# Shaping a nanobody against a Bacillota deaminase

A site that mixes hydrophobic and charged groups poses a double problem: a binder must cover the greasy surface without leaving polar atoms buried and unpaired. This site, on a CMP/dCMP-type deaminase domain-containing protein from Bacillota, set an aromatic helix face beside loops of mixed character. All structures and outcomes here came from computational prediction, and none was measured.

Target sequence: MKYGGRAVWNKLDKPWQEAFKLAWEAYKRGTIPIGCVITSKDGNIVSRGKNQIFDEISDNSIAGTNMAHAEINAMLGLRENNHPDIRSYILYTTTEPCPMCFGTMVMMNIRNIQYGAQDRFAGAVSLNDKLDYIKNKKIVAKKEKMR

Starting nanobody: QVQLVESGGGLVQAGDSLRLSCAASGRIENEIFSGWFRQALGKEREFVAVIFVVGGPTYYTDSVKGRFTISRDNAKNTVYLQMNSLKPEDTAVYYCARTALGYDSDTGQRIPYVYWGQGTQVTVSS

This is the structural model for those sequences.
Amino acid sequence: MKYGGRAVWNKLDKPWQEAFKLAWEAYKRGTIPIGCVITSKDGNIVSRGKNQIFDEISDNSIAGTNMAHAEINAMLGLRENNHPDIRSYILYTTTEPCPMCFGTMVMMNIRNIQYGAQDRFAGAVSLNDKLDYIKNKKIVAKKEKMR
Amino acid sequence: QVQLVESGGGLVQAGDSLRLSCAASGRIENEIFSGWFRQALGKEREFVAVIFVVGGPTYYTDSVKGRFTISRDNAKNTVYLQMNSLKPEDTAVYYCARTALGYDSDTGQRIPYVYWGQGTQVTVSS
């Protein structure tokens, strides 16, 4: 049976496709190829971020600072007063979040995290099991399957 | 250290197909994407195609879209470039580039490291 010309590689959910597009855009700008997307429970994208550590510094942006991780930029697009359902949102990031980014997710009340590549150097999802404060948040962090 | 071995280059005629392979000698820690670049005589190295390790999204330079397909076989730790409808302007040395996130101890940030192959010649005669 033919698939009618559809490519098998289109299996990725839309949030993942957007997150990898952002990672590629970061790479093309000469910064670290990491992208992040935050969705509502229904799958609607509510914020996006890409790494900007090596981008030019600009007003009203963390670009060019060591804090300019994709996840931080995506979370900066959220405001608690505008997102009462944030605990049901899903954060998608192309690489395992570092300690800064994971800690920010904890403080922002994000409960659902999906990440792509494991990061043996700076990845910090294991913190989810280390401190009572973090454990009490009951964060679900899942690694996306490699194909 | 991990080494990349490209293969599959050669001399072909316009309209022909070739398949390039890029095998890695061992596991690349924190690999994020793999790709192909090319360098024609007297020109700068240019991007051709990339595939992300997780999920497999692909991106191509405009001149090869629809003709070239990048793919990855994780079990063989190998990246492929299928080149169809080859043109004389595709003549170049093709380099495999496998990109991982490393660690910069001075800044504490992840930084990309690129592993390069030595290149394989593709020559397309008219």

Numbering runs sequentially along each chain, without an antibody scheme. Residues belong to the binder unless marked as the target's. Each round modified the baseline, the best design up to then, and only a higher-ranking variant replaced it.

## Round 1

Ile32Arg (CDR1), Phe52Val and Gly55Glu (CDR2), and Arg110His (CDR3) came together. Ile32 had touched target Pro33, Phe52 had covered target Phe20, Ala23 and Trp24, Gly55 had made little contact, and Arg110 had salt-bridged target Asp119.

The variant ranked far lower, with no reliable pose. Losing hydrophobic cover and a charge pair together was a plausible cause.

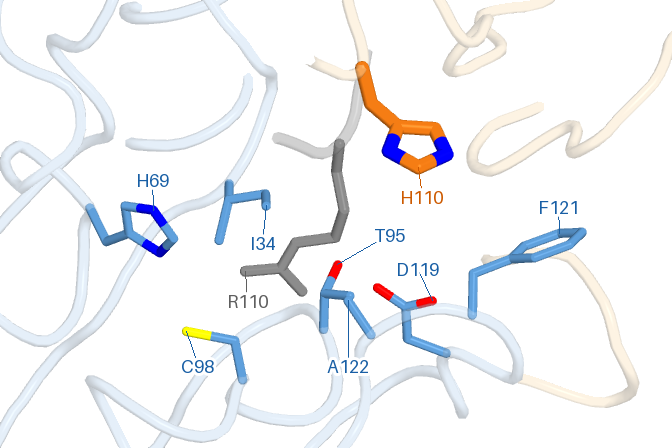
Arg110His near target His69 and Asp119, with the old side chain gray, the new one orange and target residues blue. Dashes in these pictures mark polar contacts in a single prediction; a bond that most other predictions lack is treated as absent in the text.

## Round 2

Phe33Trp enlarged a CDR1 ring lying against target Trp24, Tyr27 and Pro33, while Gly55Arg added a side chain near target Leu12.

Computed binding went down. Trp33 kept the same partners and Arg55 salt-bridged target Glu144, but Val54, Tyr59 and Gln109 lost contacts. The added bulk may have disturbed the surrounding fit.

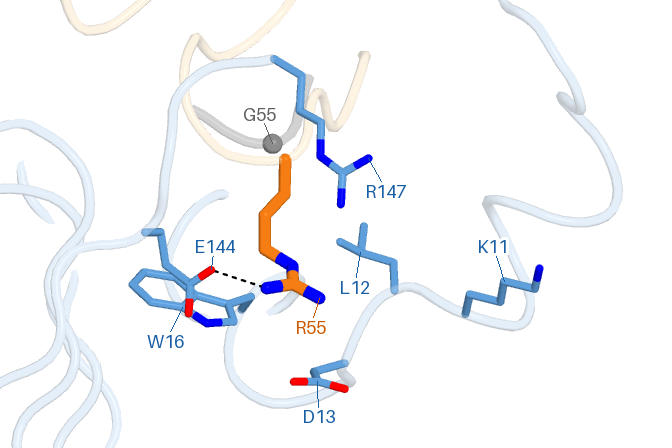
Gly55Arg near target Trp16 and Glu144.

## Round 3

The substitutions were Glu29Gln, Val50Asp, Val54Glu and Leu101Tyr. Glu29 had paired with target Arg120. The valines had touched target Trp24 and the target's Phe20 patch, respectively, and Leu101 had met target Pro33, Ile34 and Thr95.

The set was predicted to diminish binding sharply, and the pose shifted. Asp50 hydrogen-bonded to target Trp24, Glu54 paired with target Lys143 and Tyr101 bonded to target Asp119, while Gln29 disengaged. These polar links probably could not repay the lost hydrophobic packing.

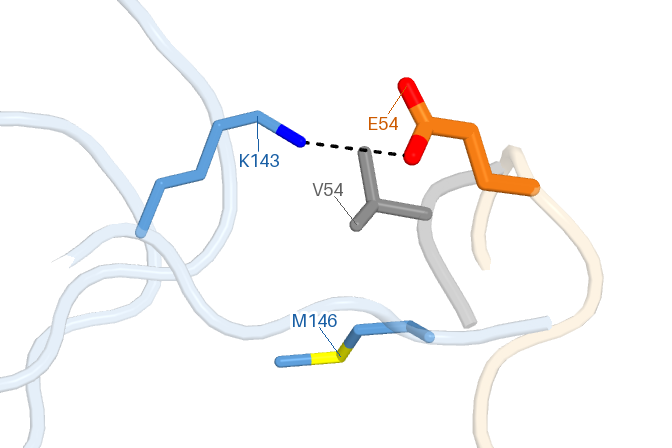
Val54Glu near target Lys143 and Met146, with the old binder laid onto the new pose.

## Round 4

Val53Leu changed a neighbor of target Met146. Leu101Ala shortened the side chain against target Pro33 and Ile34, and Arg110Thr removed the partner of target Asp119.

This design ranked lower. Leu53 found no lasting contact, and Ala101 and Thr110 only grazed the target, suggesting that the shorter CDR3 residues left the site underfilled.

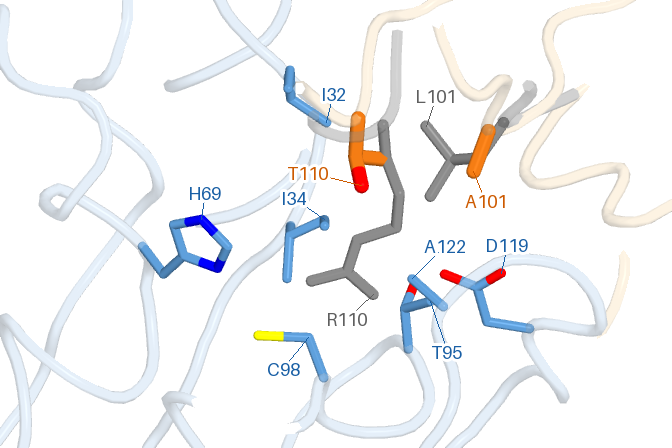
Arg110Thr and Leu101Ala near target Ile34, Thr95 and Asp119.

## Round 5

Glu29Ala removed the charge facing target Arg120. Phe33Tyr added a hydroxyl to the ring beside target Trp24, and Tyr59Phe removed one that could bond to the target's Lys21 backbone.

Computed binding fell. Phe59 touched target Trp9 and Trp24 without that hydrogen bond, Tyr33 lost target Trp24, and Ala29 had no steady partner. Any of these losses could have contributed.

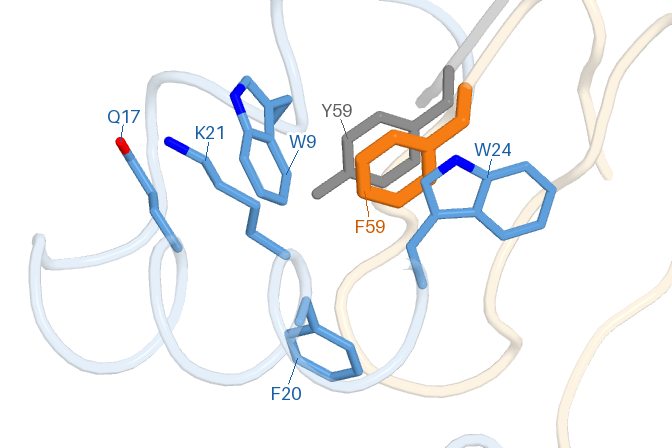
Tyr59Phe near target Trp9, Lys21 and Trp24.

## Round 6

Asn30Met replaced an amide bonded to target Asp119 and the target's Arg120 backbone. Ile32Ala trimmed a contact with target Pro33, and Phe52Glu replaced the ring against the target helix.

The design ranked far below the baseline and could not be placed with confidence. Methionine cannot reproduce an amide's hydrogen bonds, and glutamate probably suited the hydrophobic helix face poorly.

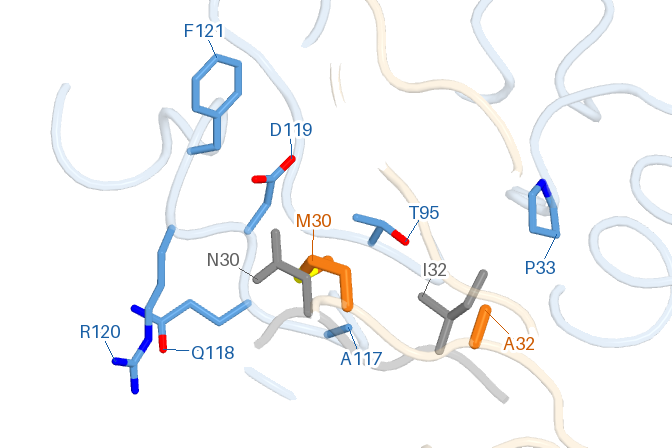
Asn30Met and Ile32Ala near target Pro33, Asp119 and Arg120.

## Round 7

Val53Thr, Pro57Phe and Tyr103Thr altered residues touching, respectively, target Met146, target Leu12 and Phe20, and target Phe121.

The ranking held about level. Phe57 lay against target Gln17 and Phe20, while both threonines made only faint contact. Either these positions were tolerant or gains offset losses.

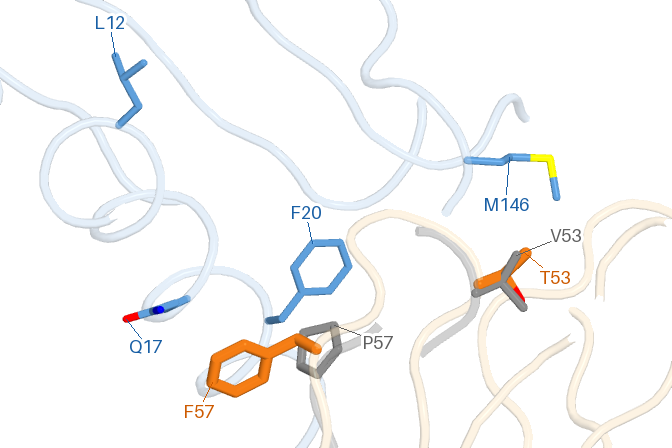
Pro57Phe and Val53Thr near target Gln17, Phe20 and Met146.

## Round 8

This round combined Ile32Leu, Tyr59Arg, Leu101Gln and Pro112Gly. Ile32 and Leu101 had both met target Pro33, Pro112 had brushed it, and Tyr59 had rested against target Trp24.

Computed binding dropped steeply, and no dependable pose emerged. Putting polar groups on hydrophobic contacts may have hurt, as may a more flexible CDR3.

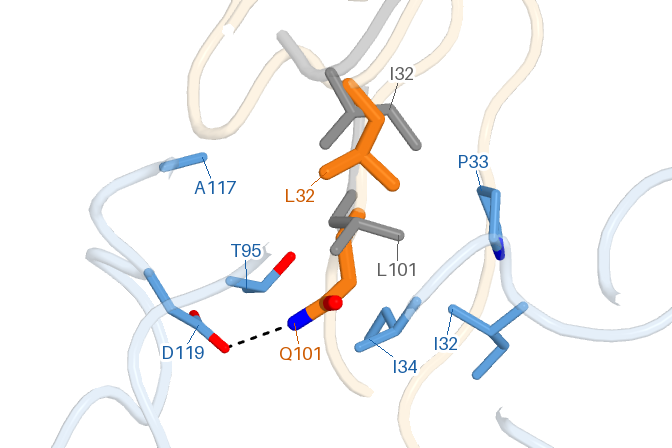
Leu101Gln and Ile32Leu near target Pro33, Ile34 and Thr95.

## Round 9

Gly102Asn and Pro112Arg changed CDR3 residues that had only skimmed the target, the first at its Phe121 and the second at its Ile32 and Pro33.

The pair was predicted to boost binding and entered the baseline. Asn102 settled against target Phe121. Arg112 lay along target Tyr27 and Gly30 and bonded to the target's Thr31 backbone, while framework Phe37 also reached target Tyr27. Filling underused positions apparently outweighed contacts lost elsewhere.

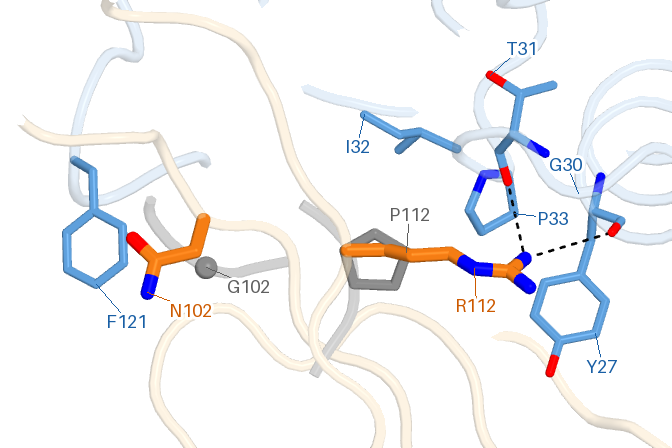
Pro112Arg and Gly102Asn near target Tyr27, Thr31 and Phe121.

## Round 10

Val54Ile lengthened a side chain beside target Gly116 and Ala117, and Val114Gln changed one without a steady partner.

Computed binding stayed about the same. Ile54 additionally reached target Phe20 and Met146, and Gln114 hydrogen-bonded to target Tyr27. Contacts lost by Phe52 and Gln109 may have cancelled those gains.

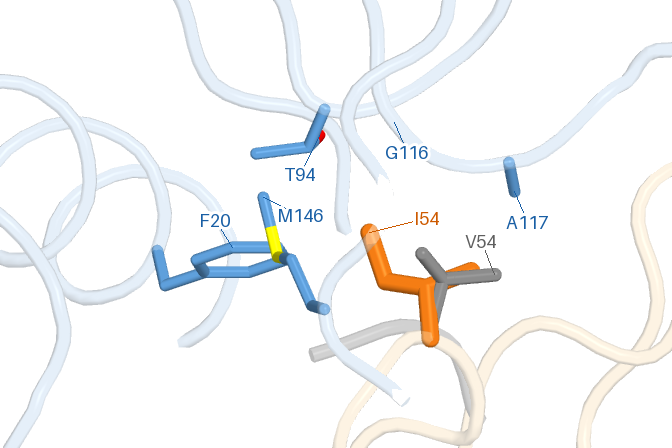
Val54Ile near target Phe20, Ala117 and Met146.

## Round 11

Phe52Arg, Gly108Tyr and Arg110Lys came next. Phe52 had spanned the target helix and target Pro33, Gly108 had grazed target Asn66, and Arg110 now lay against target Ile32, Ile34 and His69.

The variant ranked far lower, and its placement was uncertain. A charge on the hydrophobic helix face was a likely cause, though the other substitutions could have shared the blame.

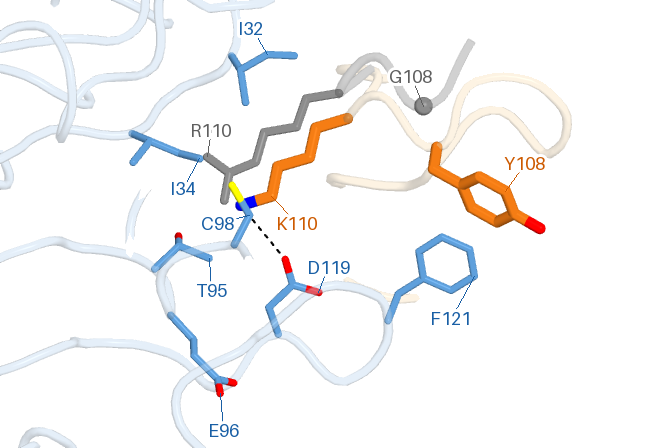
Arg110Lys and Gly108Tyr near target Ile32, Ile34 and Asp119.

## Round 12

Val53Ile and Thr107Leu changed residues with little or no contact. Arg112Ser shortened the side chain that reached target Tyr27, Gly30 and Thr31.

Down went computed binding. Leu107 gained target Phe54 and a backbone bond to target Asn66, but Ile53 and Ser112 hardly engaged. Serine's short reach probably mattered, consistent with arginine contributing in round 9.

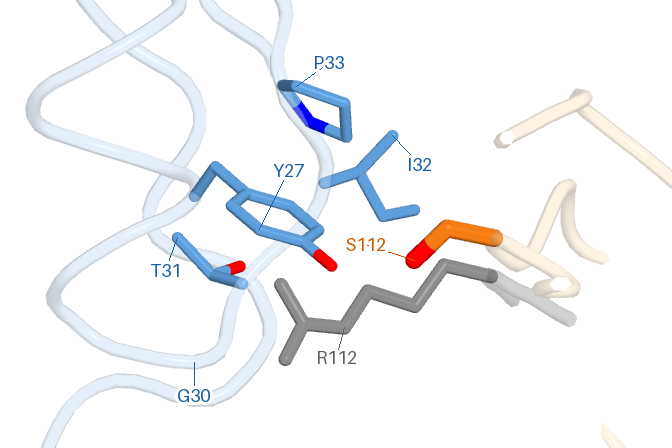
Arg112Ser near target Tyr27, Gly30 and Thr31.

## Round 13

Val54Ile returned beside target Gly116 and Ala117, now with Tyr113Ile at a position lacking steady contact.

The design ranked roughly level with the baseline. Ile54 again reached target Phe20 and Met146, and Ile113 stayed unengaged. Losses at Phe37, Phe52 and Tyr59 may have offset the extra packing.

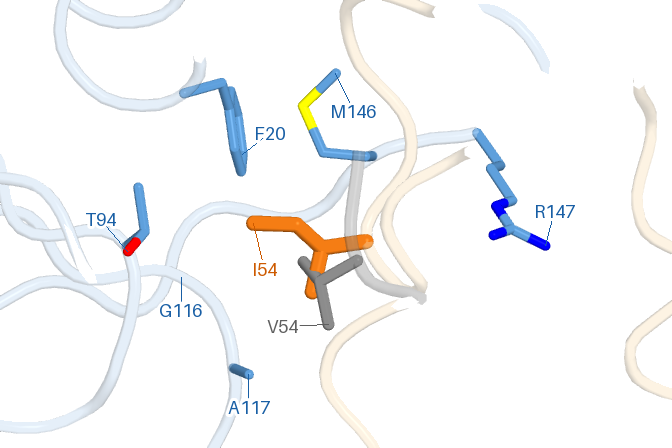
Val54Ile near target Phe20, Gly116 and Met146.

## Round 14

Val54Ile, Tyr113Ile and Val114Gln were joined by Gln109Gly. Val54 had touched target Gly116 and Ala117, positions 113 and 114 had been idle, and Gln109 had lain against target Ile53, Phe54 and Asn66.

Computed binding went up, and all four were carried forward. Ile54 and Gln114 repeated their earlier contacts, Gly109 made almost none, and Arg110 regained its salt bridge to target Asp119. Glycine may have let CDR3 settle better. It was the new ingredient relative to rounds 10 and 13, but was never tested alone.

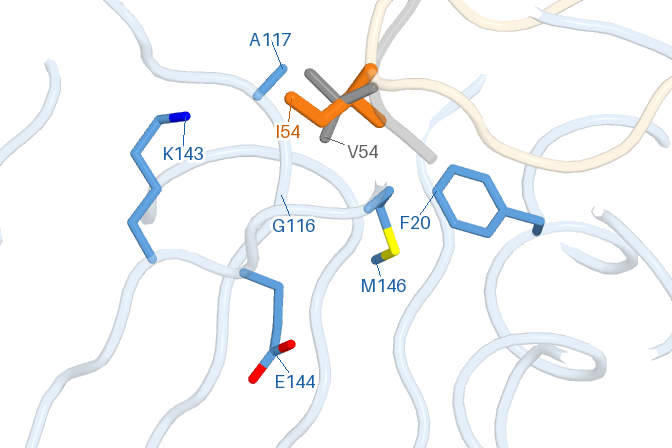
Val54Ile near target Phe20, Gly116, Ala117 and Met146.

## Round 15

Gly55Phe and Ile111Leu changed residues at the fringe of the interface. Tyr59Ser removed a ring that had touched target Trp24 and bonded to the target's Lys21 backbone.

Predicted binding was essentially unchanged. Phe55 nestled among target Leu12, Trp16, Phe20 and Met146, while Leu111 remained marginal. Ser59 lacked the hydrogen bond and Arg110 lost its salt bridge, possibly balancing the new packing.

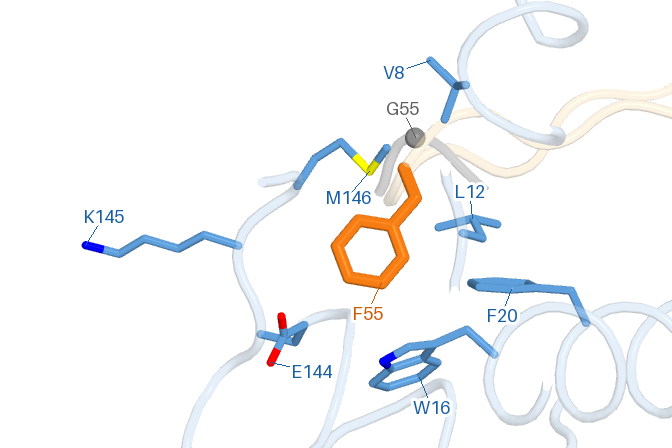
Gly55Phe near target Leu12, Trp16, Phe20 and Met146.

## Round 16

Phe52Leu replaced the ring on the target helix. Tyr103Trp changed a residue now bonded to target Asp119 and touching target Phe121 and Ala122, and Gly109Phe added bulk near target Asn66.

These substitutions were predicted to diminish binding greatly. Leu52 retained only target Phe20, Trp103 lost the hydrogen bond while meeting target Cys98 and Ala122, and Phe109 touched target Asn66. Both the helix and loop contacts appeared weakened.

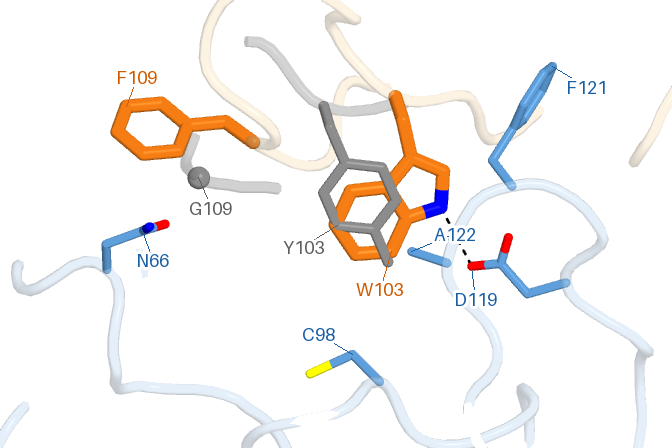
Tyr103Trp and Gly109Phe near target Asn66, Cys98 and Asp119.

## Round 17

Phe52Leu, at the helix contact, was paired with Pro57Tyr, where proline had touched target Trp9, Leu12 and Phe20.

The pair ranked far lower. Tyr57 kept proline's partners, whereas Leu52 again lost target Ala23, Trp24 and Pro33. Since an aromatic residue at 57 had been tolerated in round 7, leucine's smaller surface was the likelier cause.

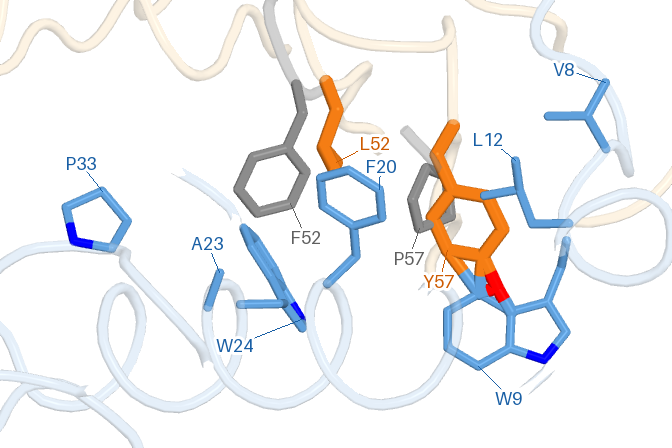
Pro57Tyr and Phe52Leu near target Trp9, Phe20, Ala23 and Trp24.

## Round 18

Glu29Gln neutralized a residue now resting against target Phe121. Val53Thr changed one that brushed target Tyr3, and Gln114Asp replaced a hydrogen-bond partner of target Tyr27.

The variant ranked higher and became the baseline. Gln29 kept its contact, Thr53 had no steady partner and Asp114 only grazed target Tyr27. Arg110 gained target Ile53 and Arg112 gained target Ile32, but the contacts did not clearly explain the improvement.

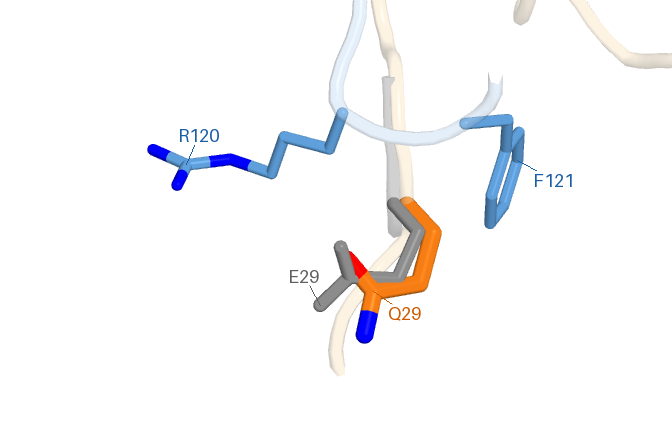
Glu29Gln near target Arg120 and Phe121.

## What the target wanted

The round 18 design was the best overall, ranking far above the start with a confidently predicted interface. It carried Glu29Gln, Val53Thr, Val54Ile, Gly102Asn, Gln109Gly, Pro112Arg, Tyr113Ile and Val114Asp.

Final nanobody: QVQLVESGGGLVQAGDSLRLSCAASGRIQNEIFSGWFRQALGKEREFVAVIFTIGGPTYYTDSVKGRFTISRDNAKNTVYLQMNSLKPEDTAVYYCARTALNYDSDTGGRIRIDYWGQGTQVTVSS

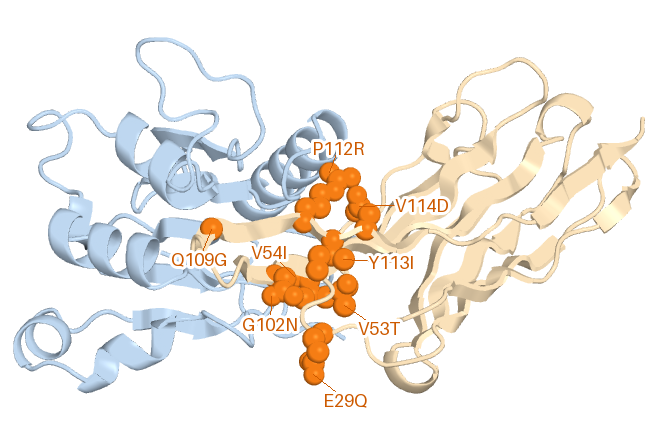
The whole final complex, with the target pale blue, the binder pale orange and side chains that differ from the start as orange spheres.

The predictions favored hydrophobic cover for the target helix: Phe33 against target Trp24 and Tyr27, framework Phe47 and Val50 against target Trp24, and Phe52 with a branched aliphatic residue at 54 against target Phe20. Every variant that replaced Phe52 ranked far lower, although each carried other substitutions.

Along the target loops, they favored hydrophobic Ile32 and Leu101, hydrogen bonds from Asn30 and Tyr103 to target Asp119, and Asn102 against target Phe121. Long arginines suited position 110, beside target His69, and position 112, bonding to the target backbone at Tyr27 and Thr31. Glycine at 109 accompanied a gain.

The predictions argued against placing charges on the hydrophobic patch, shrinking Phe52 or shortening those arginines. Extra contacts at the rim were no guarantee of better computed binding when established ones were lost.